Mutating an antibody Fv against XisI

The surface that this antibody Fv covered on the XisI protein, from an unclassified Alkalinema, combined an acidic loop, hydrophobic strand residues and the edges of nearby helices. Every structure and binding effect described here, however plausible, was computed rather than measured.

Target, possibly one domain of the protein: MERLEQYRDIITALLAEYAGGEVVQADSEIQTIYDRDRDHYQLVSLGWQGNRRFYSVLMNLDIKNGKVWIQRNETDRLTAQALVERGVRKEDIVLGLQPEYARADTGYSIA

Starting Fv: VH: EVQLVESGGGLIQPGGSLRLSCAASGLFLSVYDMHWVRQAPGKGLEWVSVLTRRGKTSYADSVKGRFTISRNNSKNTLYLQMNSLRAEDTAIYYCARSAQGALKSWGQGTLVTVSS VL: DIQMTQSPSSVSASVGDRVTITCRASQGNSSSFAWYQQKPGKAPQLLIYAGNFLPSGVPPRFSGSGSGTDFTLTITSLQPEDFASYYCQQRDLKSRITFGGGTKVEIK

Co-folded model of the target and the binder:
């Protein structure tokens, strides 16, 4: 449980750091969305360009069975590397955005 | 669906100026690093410039001082102002969105021809 | 600036062949490495990112490997739709990009 709370703190800090970037638009925002009860963590960009609606999940990280799953990353962050640098063990990282056959030779966990 | 559509290409004489536009839909340009990449006919890819989400710019040596990358957030449009054009600037110009250190989304390109 | 040496410049191969393309960077301070496929008349498409990660939809016959200054793209069983030009790319820590010279893969 101590490691799980550490991973939650690492994930939320990573997302908050990106959300604090230099994005300035009157009709747009970046949201951090944390569900610590079910361990779903998202960074979302949303708003309006004129009369067009924009909604995009920039990053989605989950914790499943004590492991951090990278489910989506549309940012320029190298998220697996950033997690390791912040103290997530490589065996506790899953590249969920990769098909299973592509995970085996990465040095991260398959599942 | 993310789309990047370049425009503003055409025929121009050496020494002339041209402004390329890249209109984006399905995303806000301001949250991404955006690049221009060009390709001369029958040649390889050449990186031209980046505008980072934080507003910093960088240029290839071959275009530095002549080209300016910028964006207009309210129009969700990226620009490349090209001045003092030379024959070697003849190319298809692509705009592209960076993600995870790579150019993940590309436009269709716009042709710039510089000839006398 | 970082120089990228990509080889070979072209290869002629048959369906089912294994094709290997290499890139060497002049310096090992790259933050990221990628491969692109470009079919005639089309924009490039991302094929491999972060050295060995595949985007959704890229078939398993494509793989990336290498580290530091030496990187390899492998196609384990060449298909007719794989005839294209391939480019390697690295990005430095200041978001500057350098491409390799390209490799044209021609199907016999």
């Amino acid at each position: 449980m101590e490691r799980l709370e550490q991973y939650r703190d690492i994930i939320t800090a990573l997302l908050a750091e990106y959300a604090g970037g230099e994005v300035v638009q009157a009709d747009s925002e970046i949201q951090t969305i944390y569900d610590r009860d079910r361990d779903h963590y998202q960074l979302v960009s949303l708003g309006w360009q004129g009369n067009r609606r924009f909604y995009s999940v920039l990053m989605n990280l989950d914790i499943k069975n004590g492991k951090v799953w990278i489910q989506r990353n549309e940012t320029d962050r190298l998220t697996a590397q950033a997690l390791v640098e912040r103290g997530v063990r490589k065996e506790d990282i899953v590249l969920g955005l990769q098909p299973e056959y592509a995970r085996a030779d990465t040095g991260y966990s398959i599942a | 669906e993310v789309q990047l559509v370049e425009s503003g290409g055409g025929l121009i004489q050496p020494g002339g100026s041209l402004r390329l536009s890249c209109a984006a839909s399905g995303l806000f340009l301001s949250v991404y690093d955006m690049h221009w990449v060009r390709q001369a006919p029958g040649k390889g890819l050449e990186w031209v410039s980046v505008l980072t989400r934080r507003g910093k710019t960088s240029y290839a040596d071959s275009v530095k001082g002549r080209f300016t990358i910028s964006r207009n957030n309210s129009k969700n449009t990226l620009y490349l102002q090209m001045n003092s054009l030379r024959a070697e600037d003849t190319a298809i110009y692509y705009c592209a969105r960076s993600a995870q250190g790579a150019l993940k989304s590309w436009g269709q390109g716009t042709l710039v021809t510089v000839s006398s | 600036d970082i120089q990228m040496t990509q080889s070979p410049s072209s290869v002629s191969a048959s369906v089912g062949d294994r094709v290997t393309i290499t890139c060497r960077a002049s310096q090992g301070n790259s933050s990221s490495f990628a491969w692109y496929q470009q079919k005639p008349g089309k924009a490039p498409q991302l094929l491999i990112y972060a050295g060995n990660f595949l985007p959704s939809g890229v078939p398993p016959r494509f793989s990336g490997s290498g580290s530091g200054t030496d990187f390899t793209l492998t196609i384990t069983s060449l298909q007719p739709e794989d005839f294209a030009s391939y480019y390697c790319q690295q990005r430095d820590l200041k978001s500057r990009i350098t491409f390799g010279g390209g490799t044209k893969v021609e199907i016999k």

Numbering runs sequentially along each chain, not by an antibody scheme. Binder residues carry HC (heavy chain) or LC (light chain), and unlabelled residues belong to the target. Each variant was built on and compared with the incumbent, the best design so far.

1. The HC Y32F variant was predicted to bind about the same. Either ring rested against Leu58, suggesting that the tyrosine hydroxyl added little. The starting design remained the incumbent.

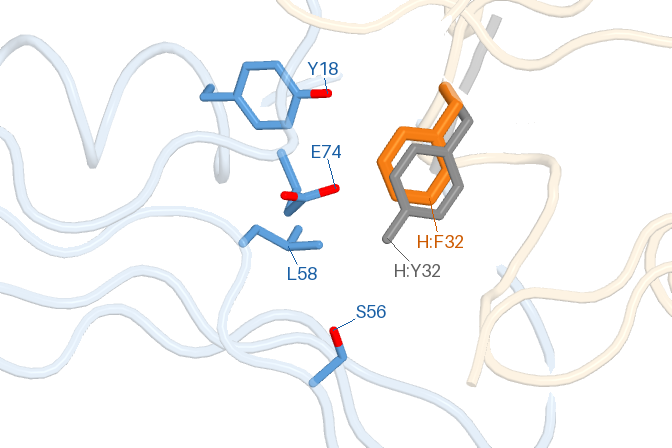
HC Y32F near Leu58 and Glu74, with the old side chain gray, the new one orange and target residues blue. Each close-up shows one of several predicted models, with close polar atoms joined by dashes; a bond that most other predictions lack is treated as absent in the text.

2. Checked computationally, HC K104R looked like a wash and was dropped. Lysine had formed a salt bridge with Glu74, whereas arginine only grazed it. Keeping the charge did not preserve the pairing, yet the loss had no evident cost.

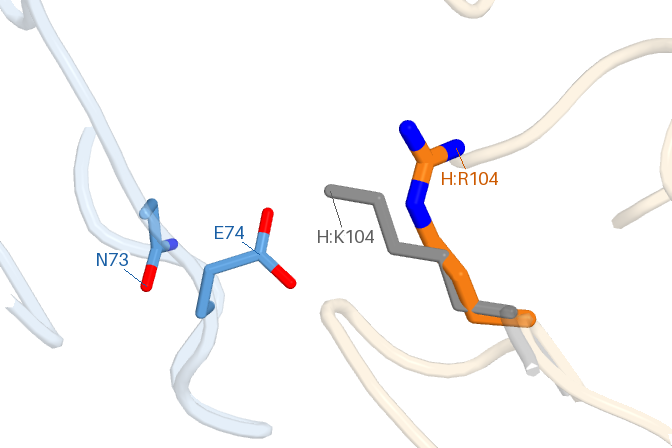
HC K104R near Asn73 and Glu74.

3. Under HC A99V, the modelled interface became stronger, giving a new incumbent. Both residues lay against Glu74, and HC Val31 gained contact with Leu58. The branched side chain may have filled the space beside the acidic loop better in this design.

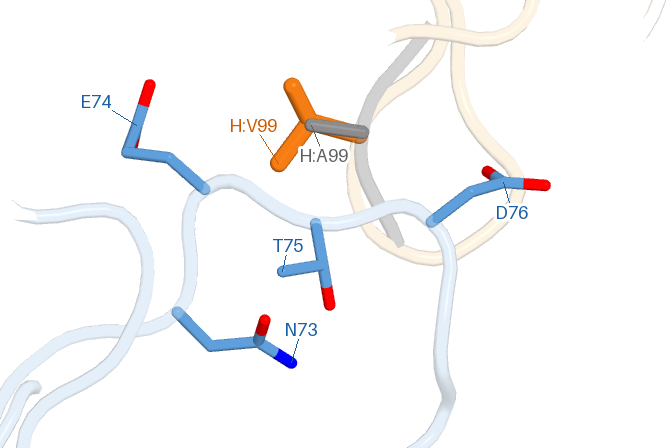
HC A99V beside the loop from Asn73 to Asp76.

4. For HC Y32H with LC F53L and L54F, the predicted consequence was a gain, and all were kept. HC His32 only brushed Leu58 and Glu74. LC Leu53 retained Leu95 and exchanged Thr106 for Leu97 and Gln98, while LC Phe54 preserved the backbone hydrogen bond to Gln98 and reached Ala102. Better hydrophobic fit was a plausible cause, though no mutation was isolated.

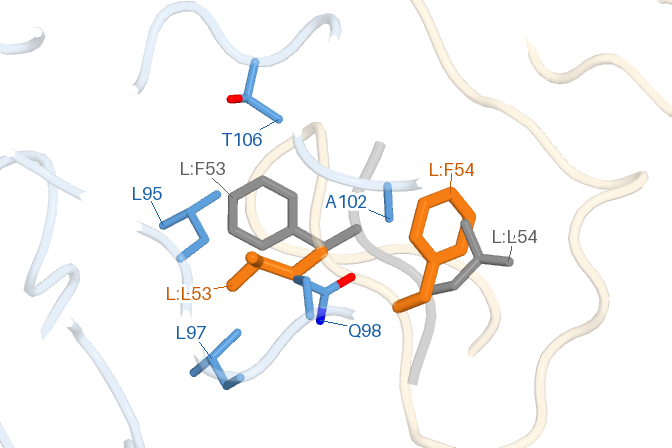
LC F53L and L54F among Leu95, Leu97, Gln98 and Ala102.

5. The variant with HC V99I and G101P was predicted to bind far worse and was discarded. Isoleucine still met Glu74, but proline lost glycine's backbone hydrogen bond to Asp76, and HC Gln100 lost its hydrogen bond to Asn73. Proline lacks an amide hydrogen and restricts the backbone, making it the likelier culprit.

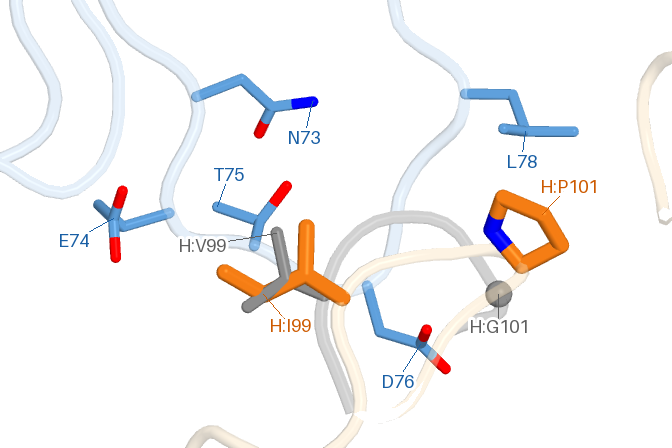
HC V99I and G101P near Asn73, Glu74 and Asp76.

6. HC H32M and LC A50Y were examined together; predicted binding was essentially unaffected, and neither was kept. Methionine made no lasting contact where histidine had made faint ones. Tyrosine leaned on Leu78, which alanine had only skimmed, and hydrogen-bonded to Gln81. These added contacts brought no net benefit.

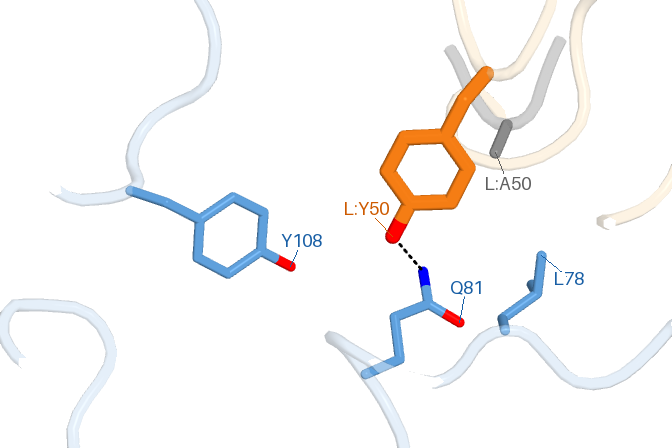
LC A50Y near Leu78 and Gln81.

7. With HC F28L and V99A, predicted binding was about the same, so the incumbent stayed. Leucine kept Ser28 and Phe54 but gave up the ring's contacts from Leu46 through Gln49, while alanine still touched Glu74. The contacts did not explain this tolerance, and valine's earlier advantage may have depended on context.

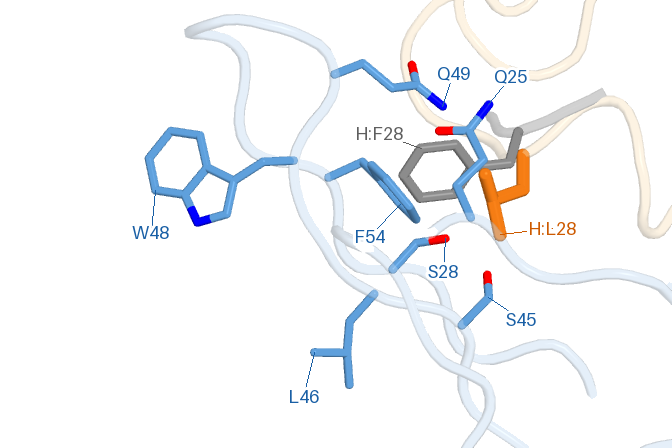
HC F28L near Ser28, Leu46, Trp48 and Phe54.

8. HC Q100E with LC N52K looked like an upgrade in the prediction and became the incumbent. Glutamate kept glutamine's hydrogen bonds to Asn73, Thr75 and Asp76. Lysine, longer than the loosely engaged asparagine, reached the backbone of Asp105, and LC Tyr49 regained a hydrogen bond to Gln98. The new contacts were on the LC, but either mutation could have contributed.

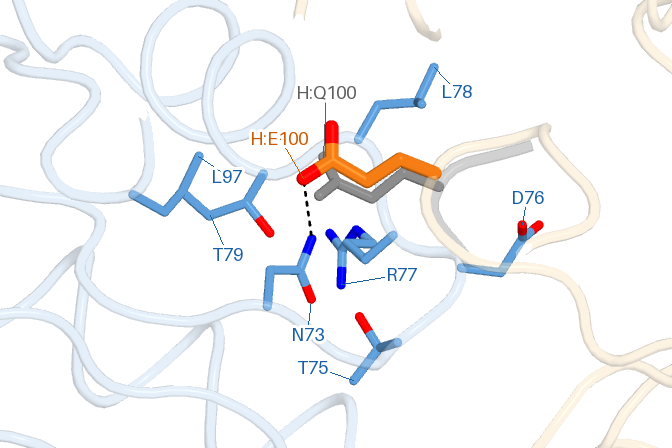
HC Q100E near Asn73, Thr75 and Asp76.

9. Under LC Y49H and L53N, the modelled interface weakened, and both were dropped. Histidine lost tyrosine's hydrogen bond to Gln98. Asparagine still touched Gln98 but lost leucine's contact with Leu95, a hydrophobic partner that probably suited a polar amide poorly.

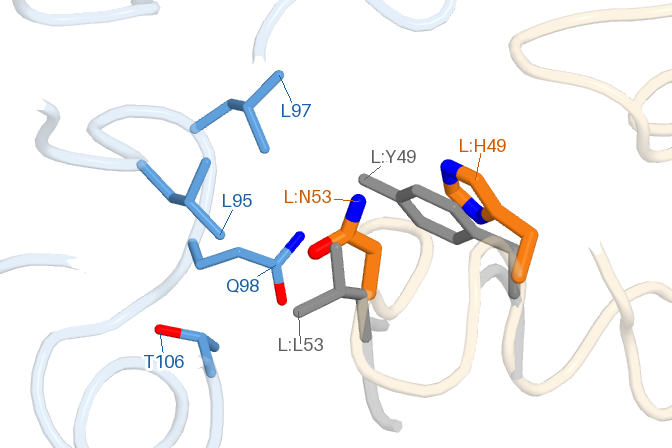
LC L53N and Y49H near Leu95 and Gln98.

10. HC L27Y made no real difference to predicted binding and was not retained. The backbone hydrogen bond to Gln49 disappeared, and the new ring only skimmed Phe54, suggesting that little depended on this position.

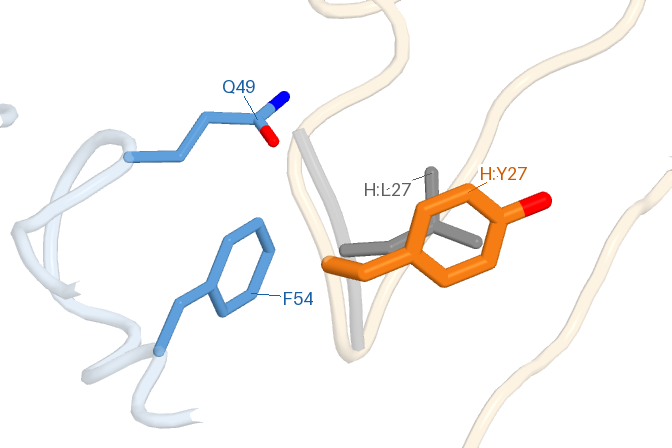
HC L27Y near Gln49 and Phe54.

11. The variant with HC D33R, LC P55D and LC I97L was predicted to bind about as well, leaving the incumbent in place. Arginine replaced a like-charge pairing with a salt bridge to Asp76, while neither LC position steadily touched the target before or after. Exposed salt bridges compete with water, which might explain the lack of gain.

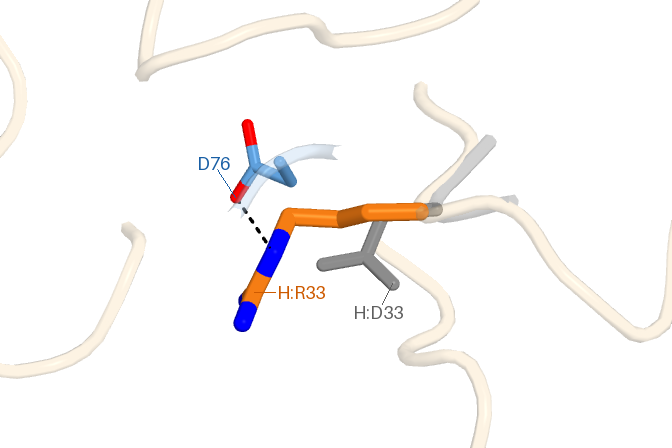
HC D33R beside Asp76.

12. HC R53H and E100Q came next; they diminished predicted binding and were rejected. Histidine stayed against Tyr18 but lost arginine's hydrogen bond to its backbone and the salt bridge with Glu22. Glutamine made much the same contacts as glutamate. The contacts pointed toward the lost arginine, although undoing the glutamate may also have mattered.

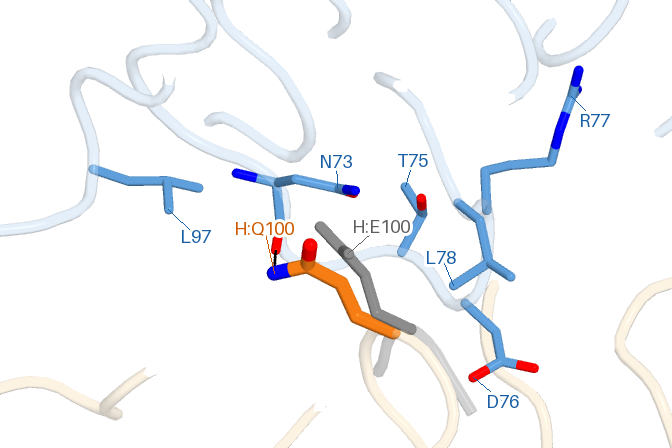
HC E100Q near Asn73, Thr75 and Asp76.

13. With LC Y49R and F54L, predicted binding was far worse, and the incumbent stood. Arginine found no stable partner in place of tyrosine's hydrogen bond to Gln98. Leucine kept the backbone bond to Gln98 but no longer reached Ala102. Removing both rings probably loosened this patch.

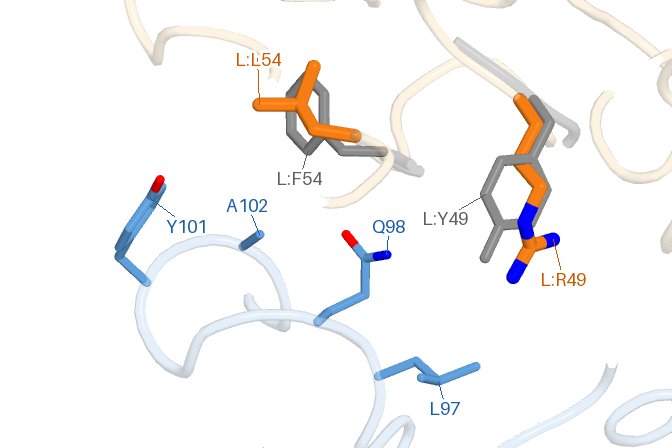
LC F54L and Y49R near Gln98, Tyr101 and Ala102.

14. Checked by computation, HC G101A appeared neutral and was not adopted. Alanine preserved the backbone hydrogen bond to Asp76, as proline had not. The position therefore seemed to need an intact backbone amide more than glycine itself.

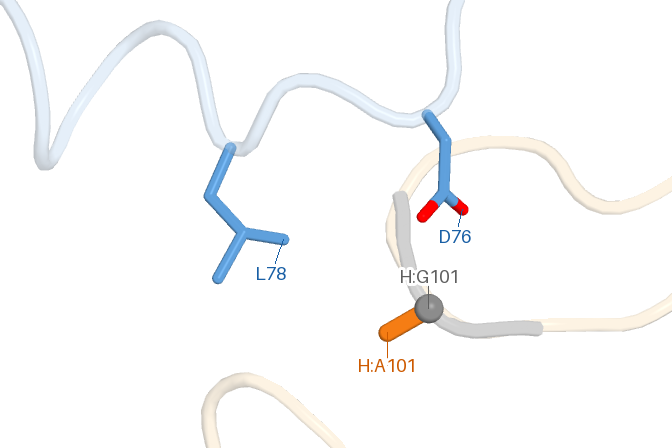
HC G101A near Asp76 and Leu78.

15. Under HC R53Y and V99N, the modelled interface became weaker, so neither was carried forward. Tyrosine lay against Arg77, abandoning arginine's contacts with Tyr18 and Glu22. Asparagine kept valine's contact with Glu74 and added a hydrogen bond to the Asn73 backbone, apparently too little to compensate.

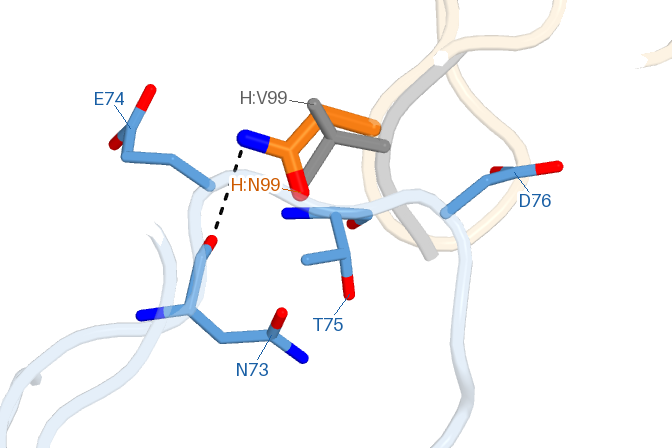
HC V99N near Asn73 and Glu74.

16. For HC R53L, HC S98R and LC Y49R, the predicted consequence was a large loss, and all were discarded. Leucine gave up Tyr18 and only brushed Gly21 and Glu22, while LC Arg49 again lost the bond to Gln98. HC Arg98 replaced serine's hydrogen bond to Asp76 with a salt bridge, but LC Arg91 lost its own bridge there, perhaps through competition. Blame could not be apportioned.

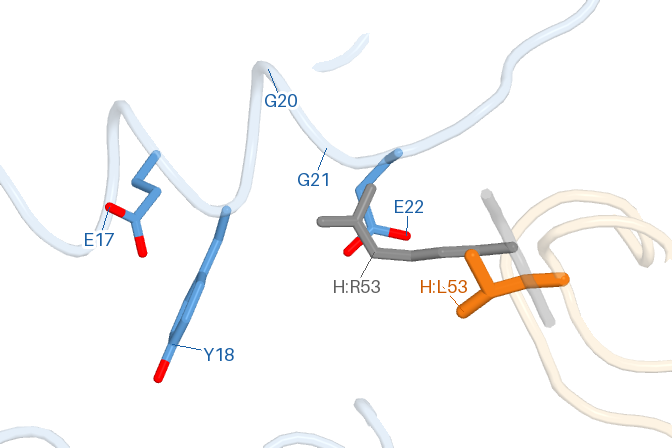
HC R53L near Tyr18, Gly21 and Glu22.

17. The variant with HC S30N and G101H was predicted to bind better and became the incumbent. Asparagine spread serine's faint contact with Glu22 to Val23, Gln25 and Ser28. Histidine kept the backbone bond to Asp76 and added contact with Leu78, plausibly a benefit of its larger side chain, though neither mutation was tested alone. Elsewhere, HC Arg53 gained a hydrogen bond to Tyr18, and HC Glu100 lost its bond to Asp76.

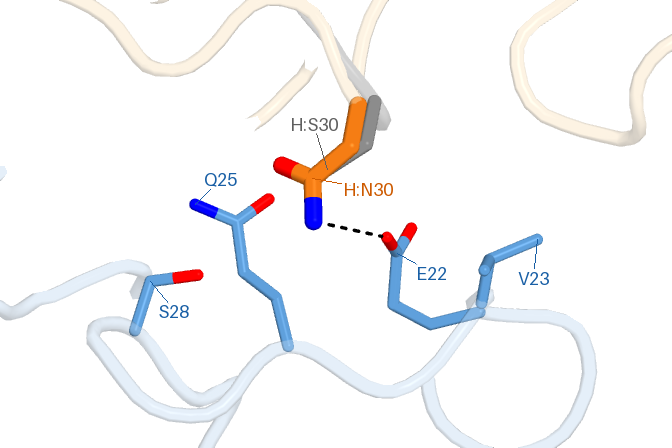
HC S30N near Glu22, Val23, Gln25 and Ser28.

18. HC G26H and R97K were examined together; predicted binding was about unchanged, and the incumbent remained. Histidine, like glycine, only grazed Phe54. Lysine kept arginine's salt bridge with Glu74 but lost the hydrogen bond to its backbone, suggesting that the charge pairing could suffice.

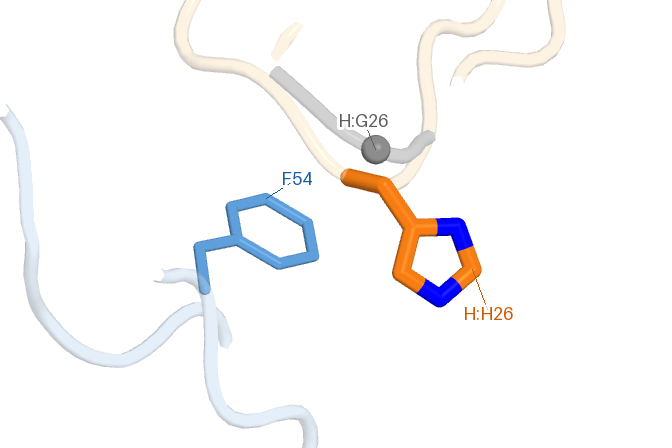
HC G26H near Phe54.

The best design overall was variant 17, which carried HC S30N, Y32H, A99V, Q100E and G101H with LC N52K, F53L and L54F. It was predicted to bind far better than the start, with a confidently modelled interface.

Final Fv: VH: EVQLVESGGGLIQPGGSLRLSCAASGLFLNVHDMHWVRQAPGKGLEWVSVLTRRGKTSYADSVKGRFTISRNNSKNTLYLQMNSLRAEDTAIYYCARSVEHALKSWGQGTLVTVSS VL: DIQMTQSPSSVSASVGDRVTITCRASQGNSSSFAWYQQKPGKAPQLLIYAGKLFPSGVPPRFSGSGSGTDFTLTITSLQPEDFASYYCQQRDLKSRITFGGGTKVEIK

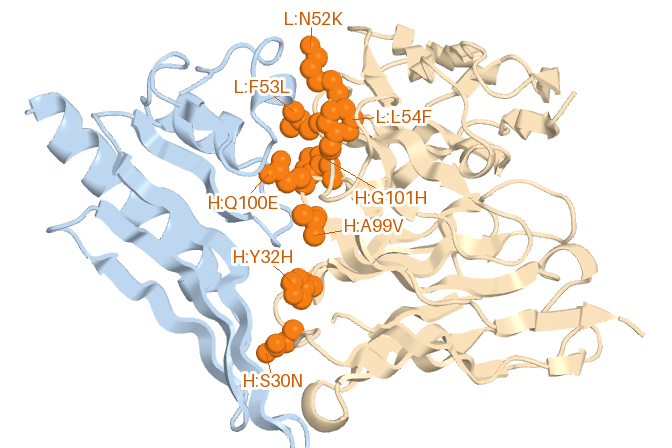
The final complex, with the target pale blue, the binder pale orange and side chains that differ from the start as orange spheres.

Taken together, the predictions favored a close fit to the target's loop from Asn73 to Leu78. That meant valine at HC 99, hydrogen-bonding side chains at HC 98 and 100, and an intact backbone amide at HC 101, where histidine also reached Leu78. HC Arg97, HC Lys104 and LC Arg91 supplied positive charge to Glu74 and Asp76.

On one flank, they favored HC Arg53, long and able to donate hydrogen bonds to Tyr18. On the other, they favored LC Tyr49 at Gln98, hydrophobic LC Leu53 against Leu95, aromatic LC Phe54 against Ala102, and LC Lys52 reaching the Asp105 backbone. HC Phe28 covered the strand surface broadly, although leucine was tolerated there.

The changes to avoid were proline at HC 101, a polar residue at LC 53, and replacement of HC Arg53 or LC Tyr49, with the caution that each was tested only alongside other mutations. Additional arginines near Asp76 brought no predicted gain in the combinations tried.